# Substitutions in a minibinder against a Legionella Double Cache domain-containing protein

The starting design was a 63-residue minibinder that laid two helices against a Double Cache domain-containing protein from Legionella, with a long C-terminal loop reaching further along the surface.

Target: MSFSKWPYTFYFLLATFPAMNAFAMESLTIEEKKVINRVTKARILIETKGKKAALNAFQKNSSQIFAIELDGTVLASPIHPEMIGTNQWLYKDDLGVLVVQEEIAKAKAGGGWLNARFRKNHLTGRYACRKLYILPIQNDFFIGSWYYYPARLKNNCPV

Starting binder: MTNEEEEALALALLQAFSTGKAKGNKAAKALLDYLVKKIKKQFLSGDADDDGKISEEQQDSHR

Backbone model:
């Protein structure tokens, strides 16, 4: 029978939140930091300016923020603005993956990093691995952002 | 301050206001307003925090 008195709670309370956040941020790659910064800025904008104003800002100047309702209805899509208002629950990528269903499931599980997916970049024509970070906004919708990194093997995107 | 530090501060201020701990604190409100204005500017300007890989994504997003 192990007894942990105050080990985690005590140490957590003694460590300042800025120091804990700085340590967690220091363990991320440069690209992961950029994604987290974008999502965090987007969250702050939503919470301070409201949903409508924030969604409008996400559509401007290639914010790299997308937003989708938990039923699959697209709210913001700077890459593909024609998709706004459409429901993408059944969308499959080139490899047959139900991408939006994975994102919704991640949002309902509390958000975070999805495993990278092998994906063709439509502008460059090159395949790469795309890694997504998902942030749920209450029980209303989620936002996400991404980065690309080179794929070493076709259809294989290790973390 | 780094972006990460400003973001963490803005979130802490938001939490303090949402829980009532910063109620009536005009200095905290002014600081939050400053940080939010800065964040909004970064979004609307197409923020230069991203490198050349983001430029390619930026081109794609304007189709």
């Amino acid at each position: 029978m192990s007894f942990s008195k105050w080990p985690y709670t005590f140490y957590f309370l003694l460590a300042t939140f800025p120091a804990m956040n700085a340590f967690a941020m220091e363990s991320l790659t440069i690209e992961e930091k950029k994604v987290i910064n974008r999502v965090t800025k987007a969250r702050i904008l939503i919470e301070t300016k409201g949903k409508k104003a924030a969604l409008n800002a996400f559509q401007k100047n290639s914010s790299q923020i997308f937003a989708i309702e938990l039923d699959g209805t697209v709210l913001a899509s700077p890459i593909h603005p024609e998709m706004i208002g459409t429901n993408q629950w059944l969308y499959k990528d080139d490899l047959g993956v139900l991408v939006v269903q994975e994102e919704i499931a991640k949002a309902k599980a509390g958000g975070g990093w999805l495993n990278a997916r092998f994906r063709k970049n439509h502008l460059t024509g090159r395949y790469a691995c795309r890694k997504l970070y998902i942030l749920p906004i209450q029980n209303d919708f989620f936002i996400g952002s991404w980065y690309y990194y080179p794929a070493r093997l076709k259809n294989n995107c290790p973390v | 301050m780094t972006n990460e530090e400003e973001e963490a501060l803005a979130l802490a201020l938001l939490q303090a206001f949402s829980t009532g701990k910063a109620k009536g604190n005009k200095a905290a409100k002014a600081l939050l307003d400053y940080l939010v204005k800065k964040i909004k500017k970064q979004f609307l300007s197409g923020d230069a925090d991203d490198d050349g890989k983001i430029s390619e994504e930026q081109q794609d997003s304007h189709r």

Nothing was measured in a lab: every structure and outcome here was a computational prediction.

On binder helix 1, A10, L11 and L14 gathered around target I44, while E7 lay against target N37, T40, K41 and I44. On helix 2, I39 met target K41 and I44, and F43 nestled among target K41, A42, F58, S63 and I65. Each mutant was built on the best design so far, the incumbent, and compared with it.

## L14I/Q58N

The binder bearing L14I/Q58N was predicted to stick far worse than the starting design. Binder L14 had rested on target I44 and T48, while loop residue Q58 had no lasting partner. The mutant could not be placed reliably, so the contacts did not reveal which substitution hurt.

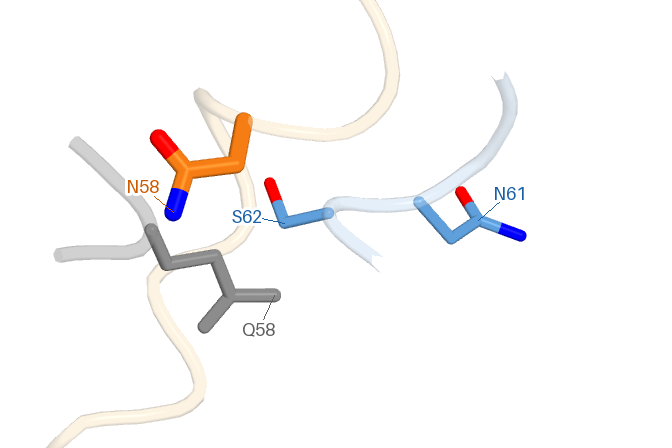
Q58N overlaid on the earlier pose near target N61 and S62, with the old side chain gray, the new one orange and target residues blue. Throughout, dashed lines are the polar contacts of just the one model drawn; only those that persist from model to model count as bonds in the text.

## F43H/D51S

For F43H/D51S, the computed verdict was a severely impaired binder. No trustworthy pose emerged. Binder D51 had only grazed target K34, so I suspect the larger cost was putting a smaller, more polar ring at F43, beside hydrophobic target F58 and I65.

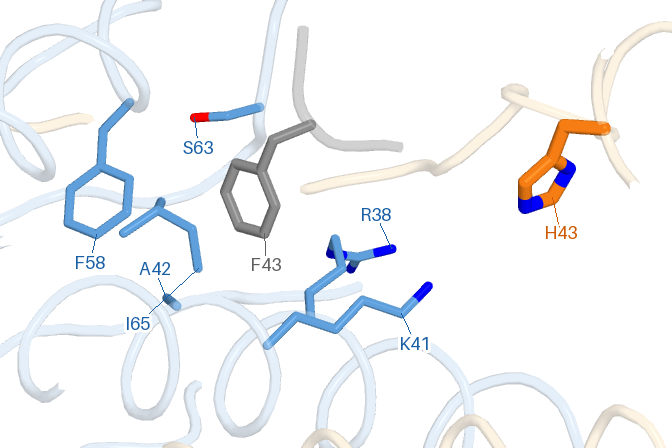
F43H overlaid on the earlier pose, among target K41, A42, F58, S63 and I65.

## E7I/R63F

Here E7I/R63F raised predicted binding sharply, and the mutant became the incumbent. The binder's terminal R63 had just brushed target H122, whereas F63 settled among target I68, V74, M83, Q88, Y91 and V100. Binder I7 kept target N37, T40 and K41, though both it and A10 lost target I44. Burying a ring in a largely hydrophobic pocket plausibly drove the gain, but neither substitution was tested alone.

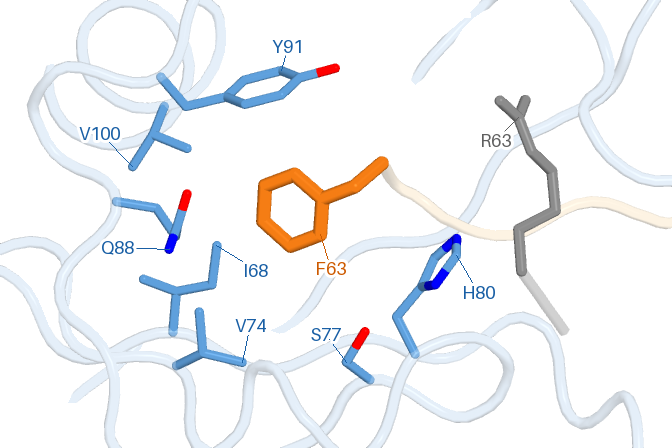
R63F near target I68, V74, Y91 and V100, with the old binder overlaid on the new pose.

## L11F/D60F

L11F/D60F was modelled as a probable large impairment. Binder L11 had leaned on target I44, and D60 had lain against target N121 and H122, hydrogen bonding to the latter's backbone. The mutant had no dependable pose. Phenylalanine cannot make that side-chain bond, and its bulk may have crowded either site.

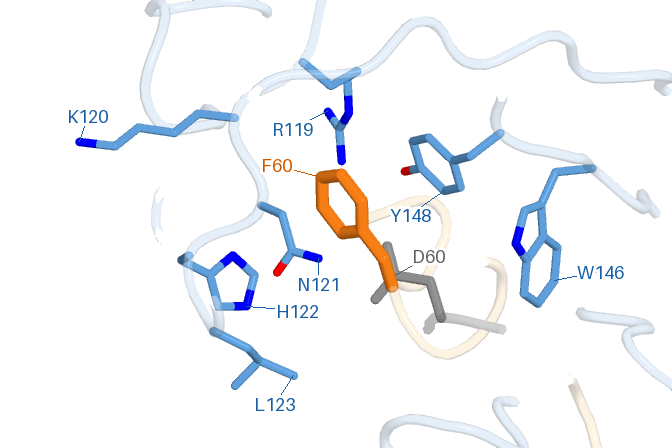
D60F beside target N121, H122, L123 and Y148.

## Q15M/D51E

The Q15M/D51E mutant showed poorer predicted binding. On helix 1, Q15 had skimmed target F10 and L13, and M15 found no stable partner. The loop's D51 salt bridge to target K34 faded to a slight touch with E51, suggesting that reach mattered as well as charge. Binder D49 also lost target K34, and E4 its hydrogen bond to target N37.

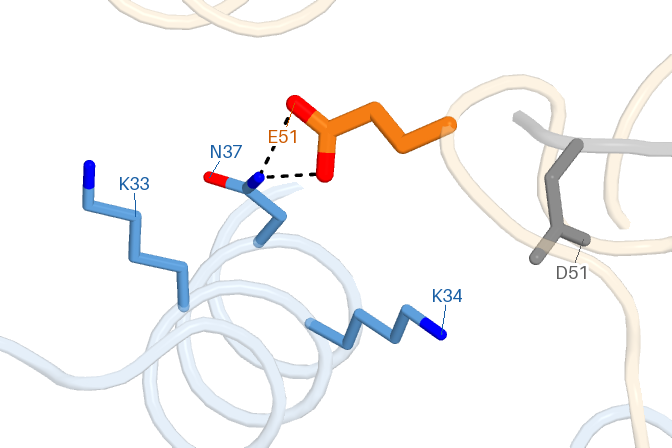
D51E near target K33, K34 and N37, with the old binder overlaid on the new pose.

## G46D/D49Y

With G46D/D49Y, the binder was expected to hold far less well than the incumbent. In the loop, Y49 lay on target I30 and K34 but gave up D49's salt bridge to target R38, and D46 lost glycine's faint contact with target N61. The pose moved, separating binder F43 from target L45 and binder L44 from target K60 and N61. Losing either the charge pair or glycine's flexibility could have been responsible.

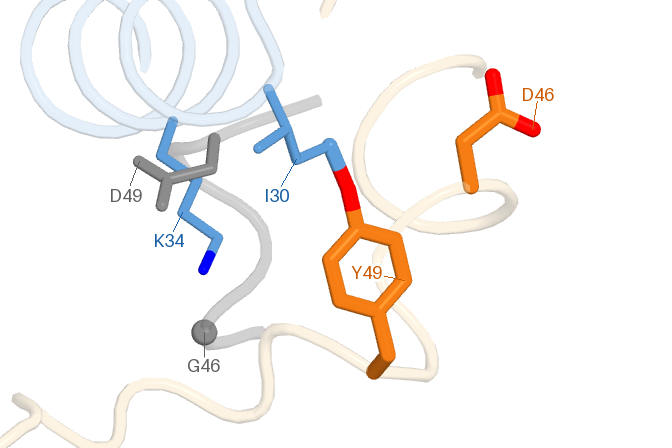
D49Y and G46D with target I30 and K34, the old binder overlaid on the new pose.

## F43Q/H62M

The prediction for F43Q/H62M was a much weaker binder. It could not be docked convincingly. Binder H62 had made only glancing contact with target F66 and R119, so the likelier cause was trading the well-enclosed F43 ring for a polar amide.

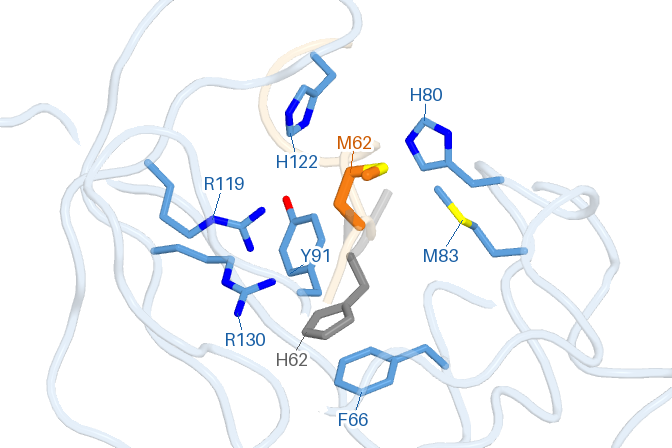
H62M among target F66, H80, M83 and R119.

## I39L/L44V

Here I39L/L44V greatly lowered computed binding. On helix 2, I39 had pressed against target K41 and I44, and binder L44 against target A57 and K60, with its backbone bonded to target N61. Both swaps preserved hydrophobicity but changed branching, so shape may have mattered, though there was no reliable pose to check.

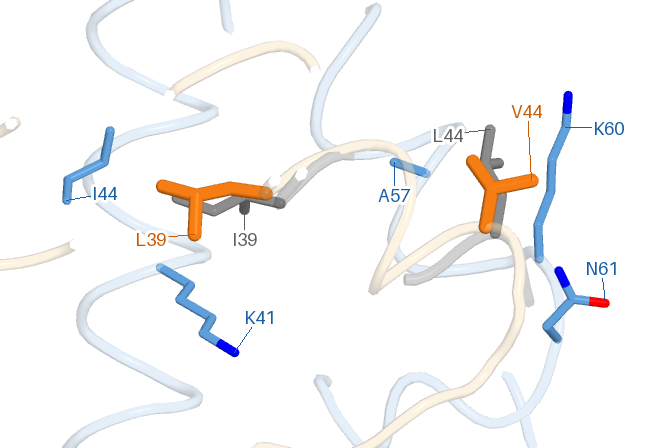
L44V and I39L with target K41, I44, A57, K60 and N61.

## Q59K/H62P

Q59K/H62P came out as a probable wash in the prediction. Near the binder's tail, K59 stayed at the fringe of target L123 and brushed I79, while P62 rested on target H80 in place of histidine's light contacts. Binder L44 lost its backbone bond to target N61. These small changes may have cancelled, and the incumbent stayed.

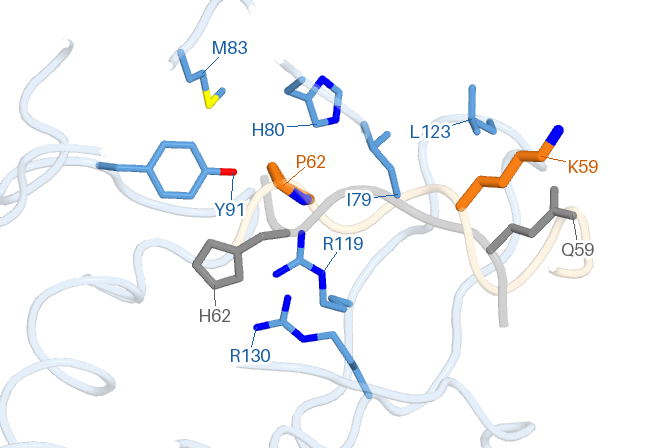
H62P and Q59K near target I79, H80, R119 and L123.

## F43E/F63S

The F43E/F63S mutant showed far poorer modelled binding. It had no credible placement. Both binder rings had occupied largely nonpolar sites, which a carboxylate and a small hydroxyl would presumably fill badly, but their separate costs could not be told apart.

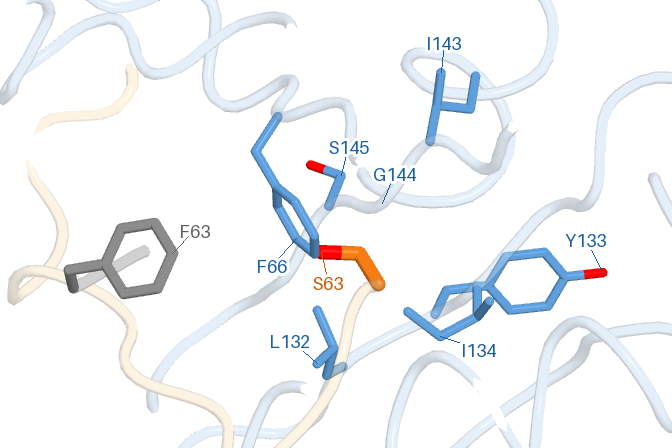
F63S overlaid on the earlier pose, with target F66, L132, I134 and I143.

## L14I/S18R

The binder carrying L14I/S18R was predicted to stick better than the incumbent and replaced it. On helix 1, I14 kept leucine's contacts with target I44 and T48. S18 had lacked a steady partner, while R18 just reached target E47. Charge attraction may have helped, although so slight a contact explained little. L14I had also been in the much weaker L14I/Q58N, so that loss probably depended on Q58N or on the earlier background.

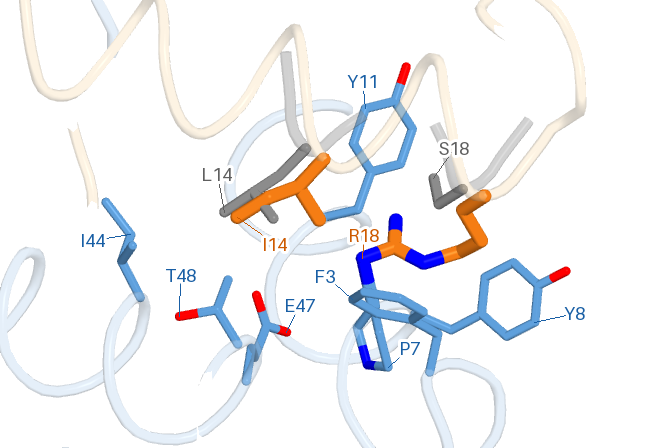
L14I and S18R with target F3, I44, E47 and T48.

## L44E/A48P

For L44E/A48P, the computed verdict was an improved binder, and both substitutions were carried forward. Binder E44 still lay on target A57 and K60, now offering an acid near the lysine. In the loop, P48 kept alanine's backbone hydrogen bond to target K41 and added packing against target R38 and S63. Proline may also have stiffened the loop, but the credit belonged to the pair.

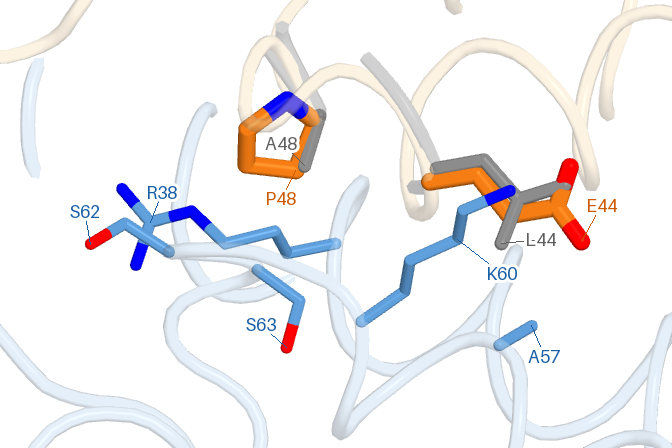
A48P and L44E beside target R38, A57, K60 and S63.

## S45L/G46L

Here S45L/G46L cut predicted binding steeply. Where helix 2 ended, both small residues had lightly touched target N61, and the leucines merely grazed target S62. Binder A10 regained target I44, but E44 lost target A57, and P48 lost target R38 and its bond to target K41. The added bulk seemed to disturb the turn while burying little.

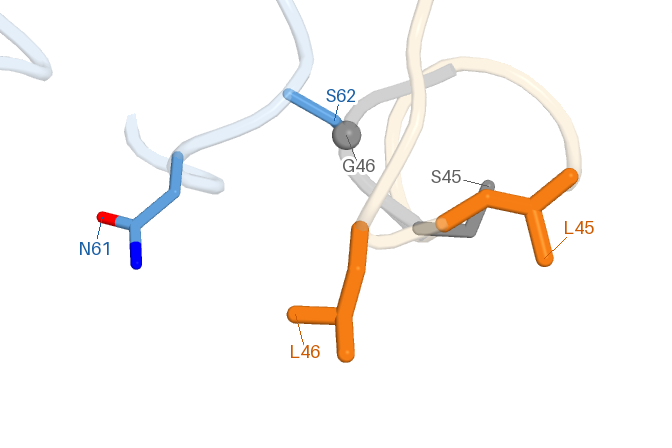
G46L and S45L next to target N61 and S62.

## L11V/E57H

L11V/E57H was computed to be a probable draw and was not kept. Binder V11 held on to target I44 and added target F17. In the loop, H57 gave up E57's contact with target T124 and backbone bond to target N121. Binder Q58 and D60 lost hydrogen bonds to target Y148, perhaps offset by D49 packing against target R38 and a backbone bond from F63 to target Y91.

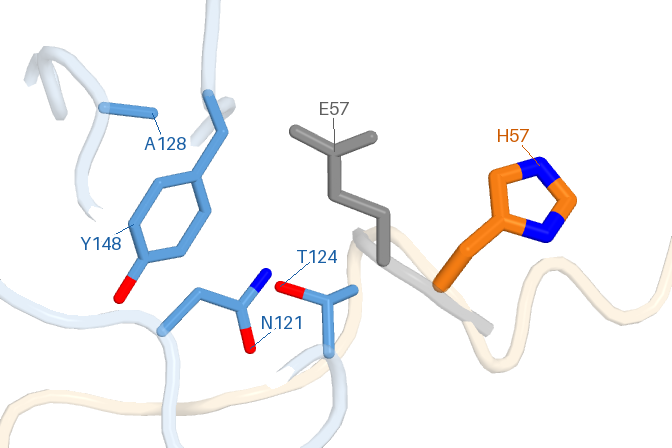
E57H near target N121, T124, A128 and Y148.

## F17A/E56R

The F17A/E56R mutant showed essentially unchanged predicted binding, leaving the incumbent in place. On helix 1, A17 still met target F3 and also reached W6, so the ring looked dispensable. Loop residue E56 had hardly touched target L123, whereas R56 lay against it and bonded to its backbone. New contacts from binder H62 to target W146 and F63 to target Y91 brought no net benefit either.

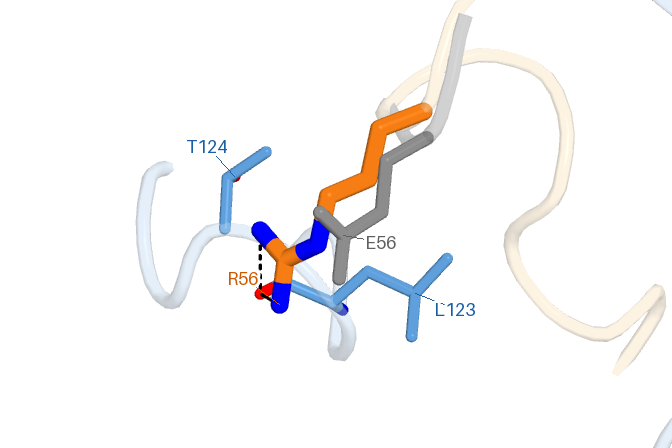
E56R beside target L123 and T124.

## R18K/Q58F

The binder with R18K/Q58F was expected to stick about as well as the incumbent, which was retained. In the incumbent, R18 lay on target T9 and L13 and bonded to the T9 backbone, while K18 only brushed target E47. Binder F58 rested on target S62 and Q64, replacing Q58's network with target Q64, W146, Y147 and Y148. The contacts did not clearly explain why shedding those hydrogen bonds cost so little.

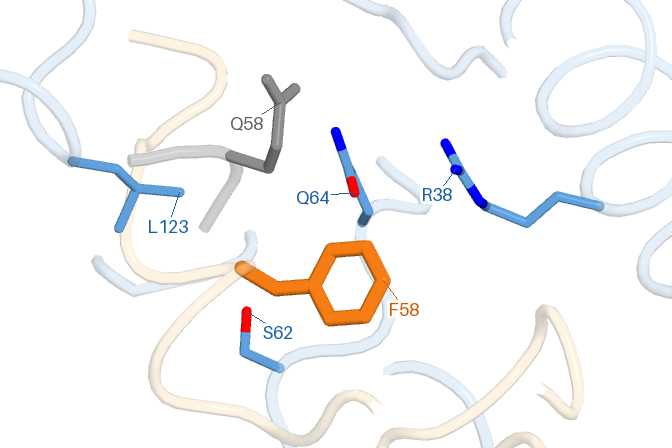
Q58F near target R38, S62, Q64 and L123, with the old binder overlaid on the new pose.

## K40L/F63Y

Here K40L/F63Y kept modelled binding roughly steady and was not adopted. On helix 2, L40 covered target L45 as lysine had. Binder Y63 left phenylalanine's partners for target F66, I68 and S77, hydrogen bonding to target E103 and, through its backbone, to target S77 and I79. Binder E44 also gained a salt bridge to target K60. The new polar contacts may have balanced the lost hydrophobic packing.

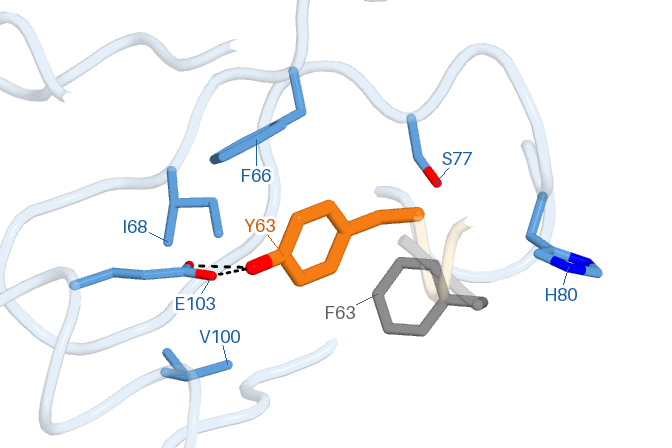
F63Y among target F66, I68, S77 and E103, with the old binder overlaid on the new pose.

## The best design and what the target wants

The top-ranked design carried E7I/L14I/S18R/L44E/A48P/R63F. It had a confidently modelled interface and was predicted to bind far better than the start.

Final binder: MTNEEEIALALALIQAFRTGKAKGNKAAKALLDYLVKKIKKQFESGDPDDDGKISEEQQDSHF

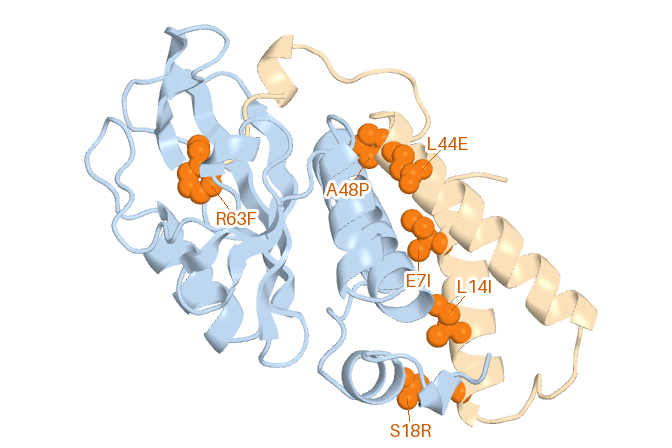
The whole final complex, with the target pale blue, the binder pale orange and side chains that differ from the start as orange spheres.

The predictions favored aromatic anchors at binder position 43, against target F58 and I65, and position 63, among target V74, M83, Y91 and V100. Phenylalanine suited both, and tyrosine was tolerated at 63. They also favored aliphatic side chains at binder 7, 11, 14 and 39, along the target helix from N37 to T48.

The preferred design had aspartates at binder 49 and 51 facing target R38 and K34, small residues at 45 and 46, and E44 together with P48. R18 arrived with a gain, though lysine was tolerated there. Binder positions 17, 40, 56, 57 and 59 looked permissive.

Because substitutions came in pairs, the warnings are inferences. The predictions argued against polar residues at binder 43, serine at 63, bulk in the 45–46 turn and disrupting the loop's salt bridges. They also disfavored L11F/D60F and even the conservative-looking I39L/L44V.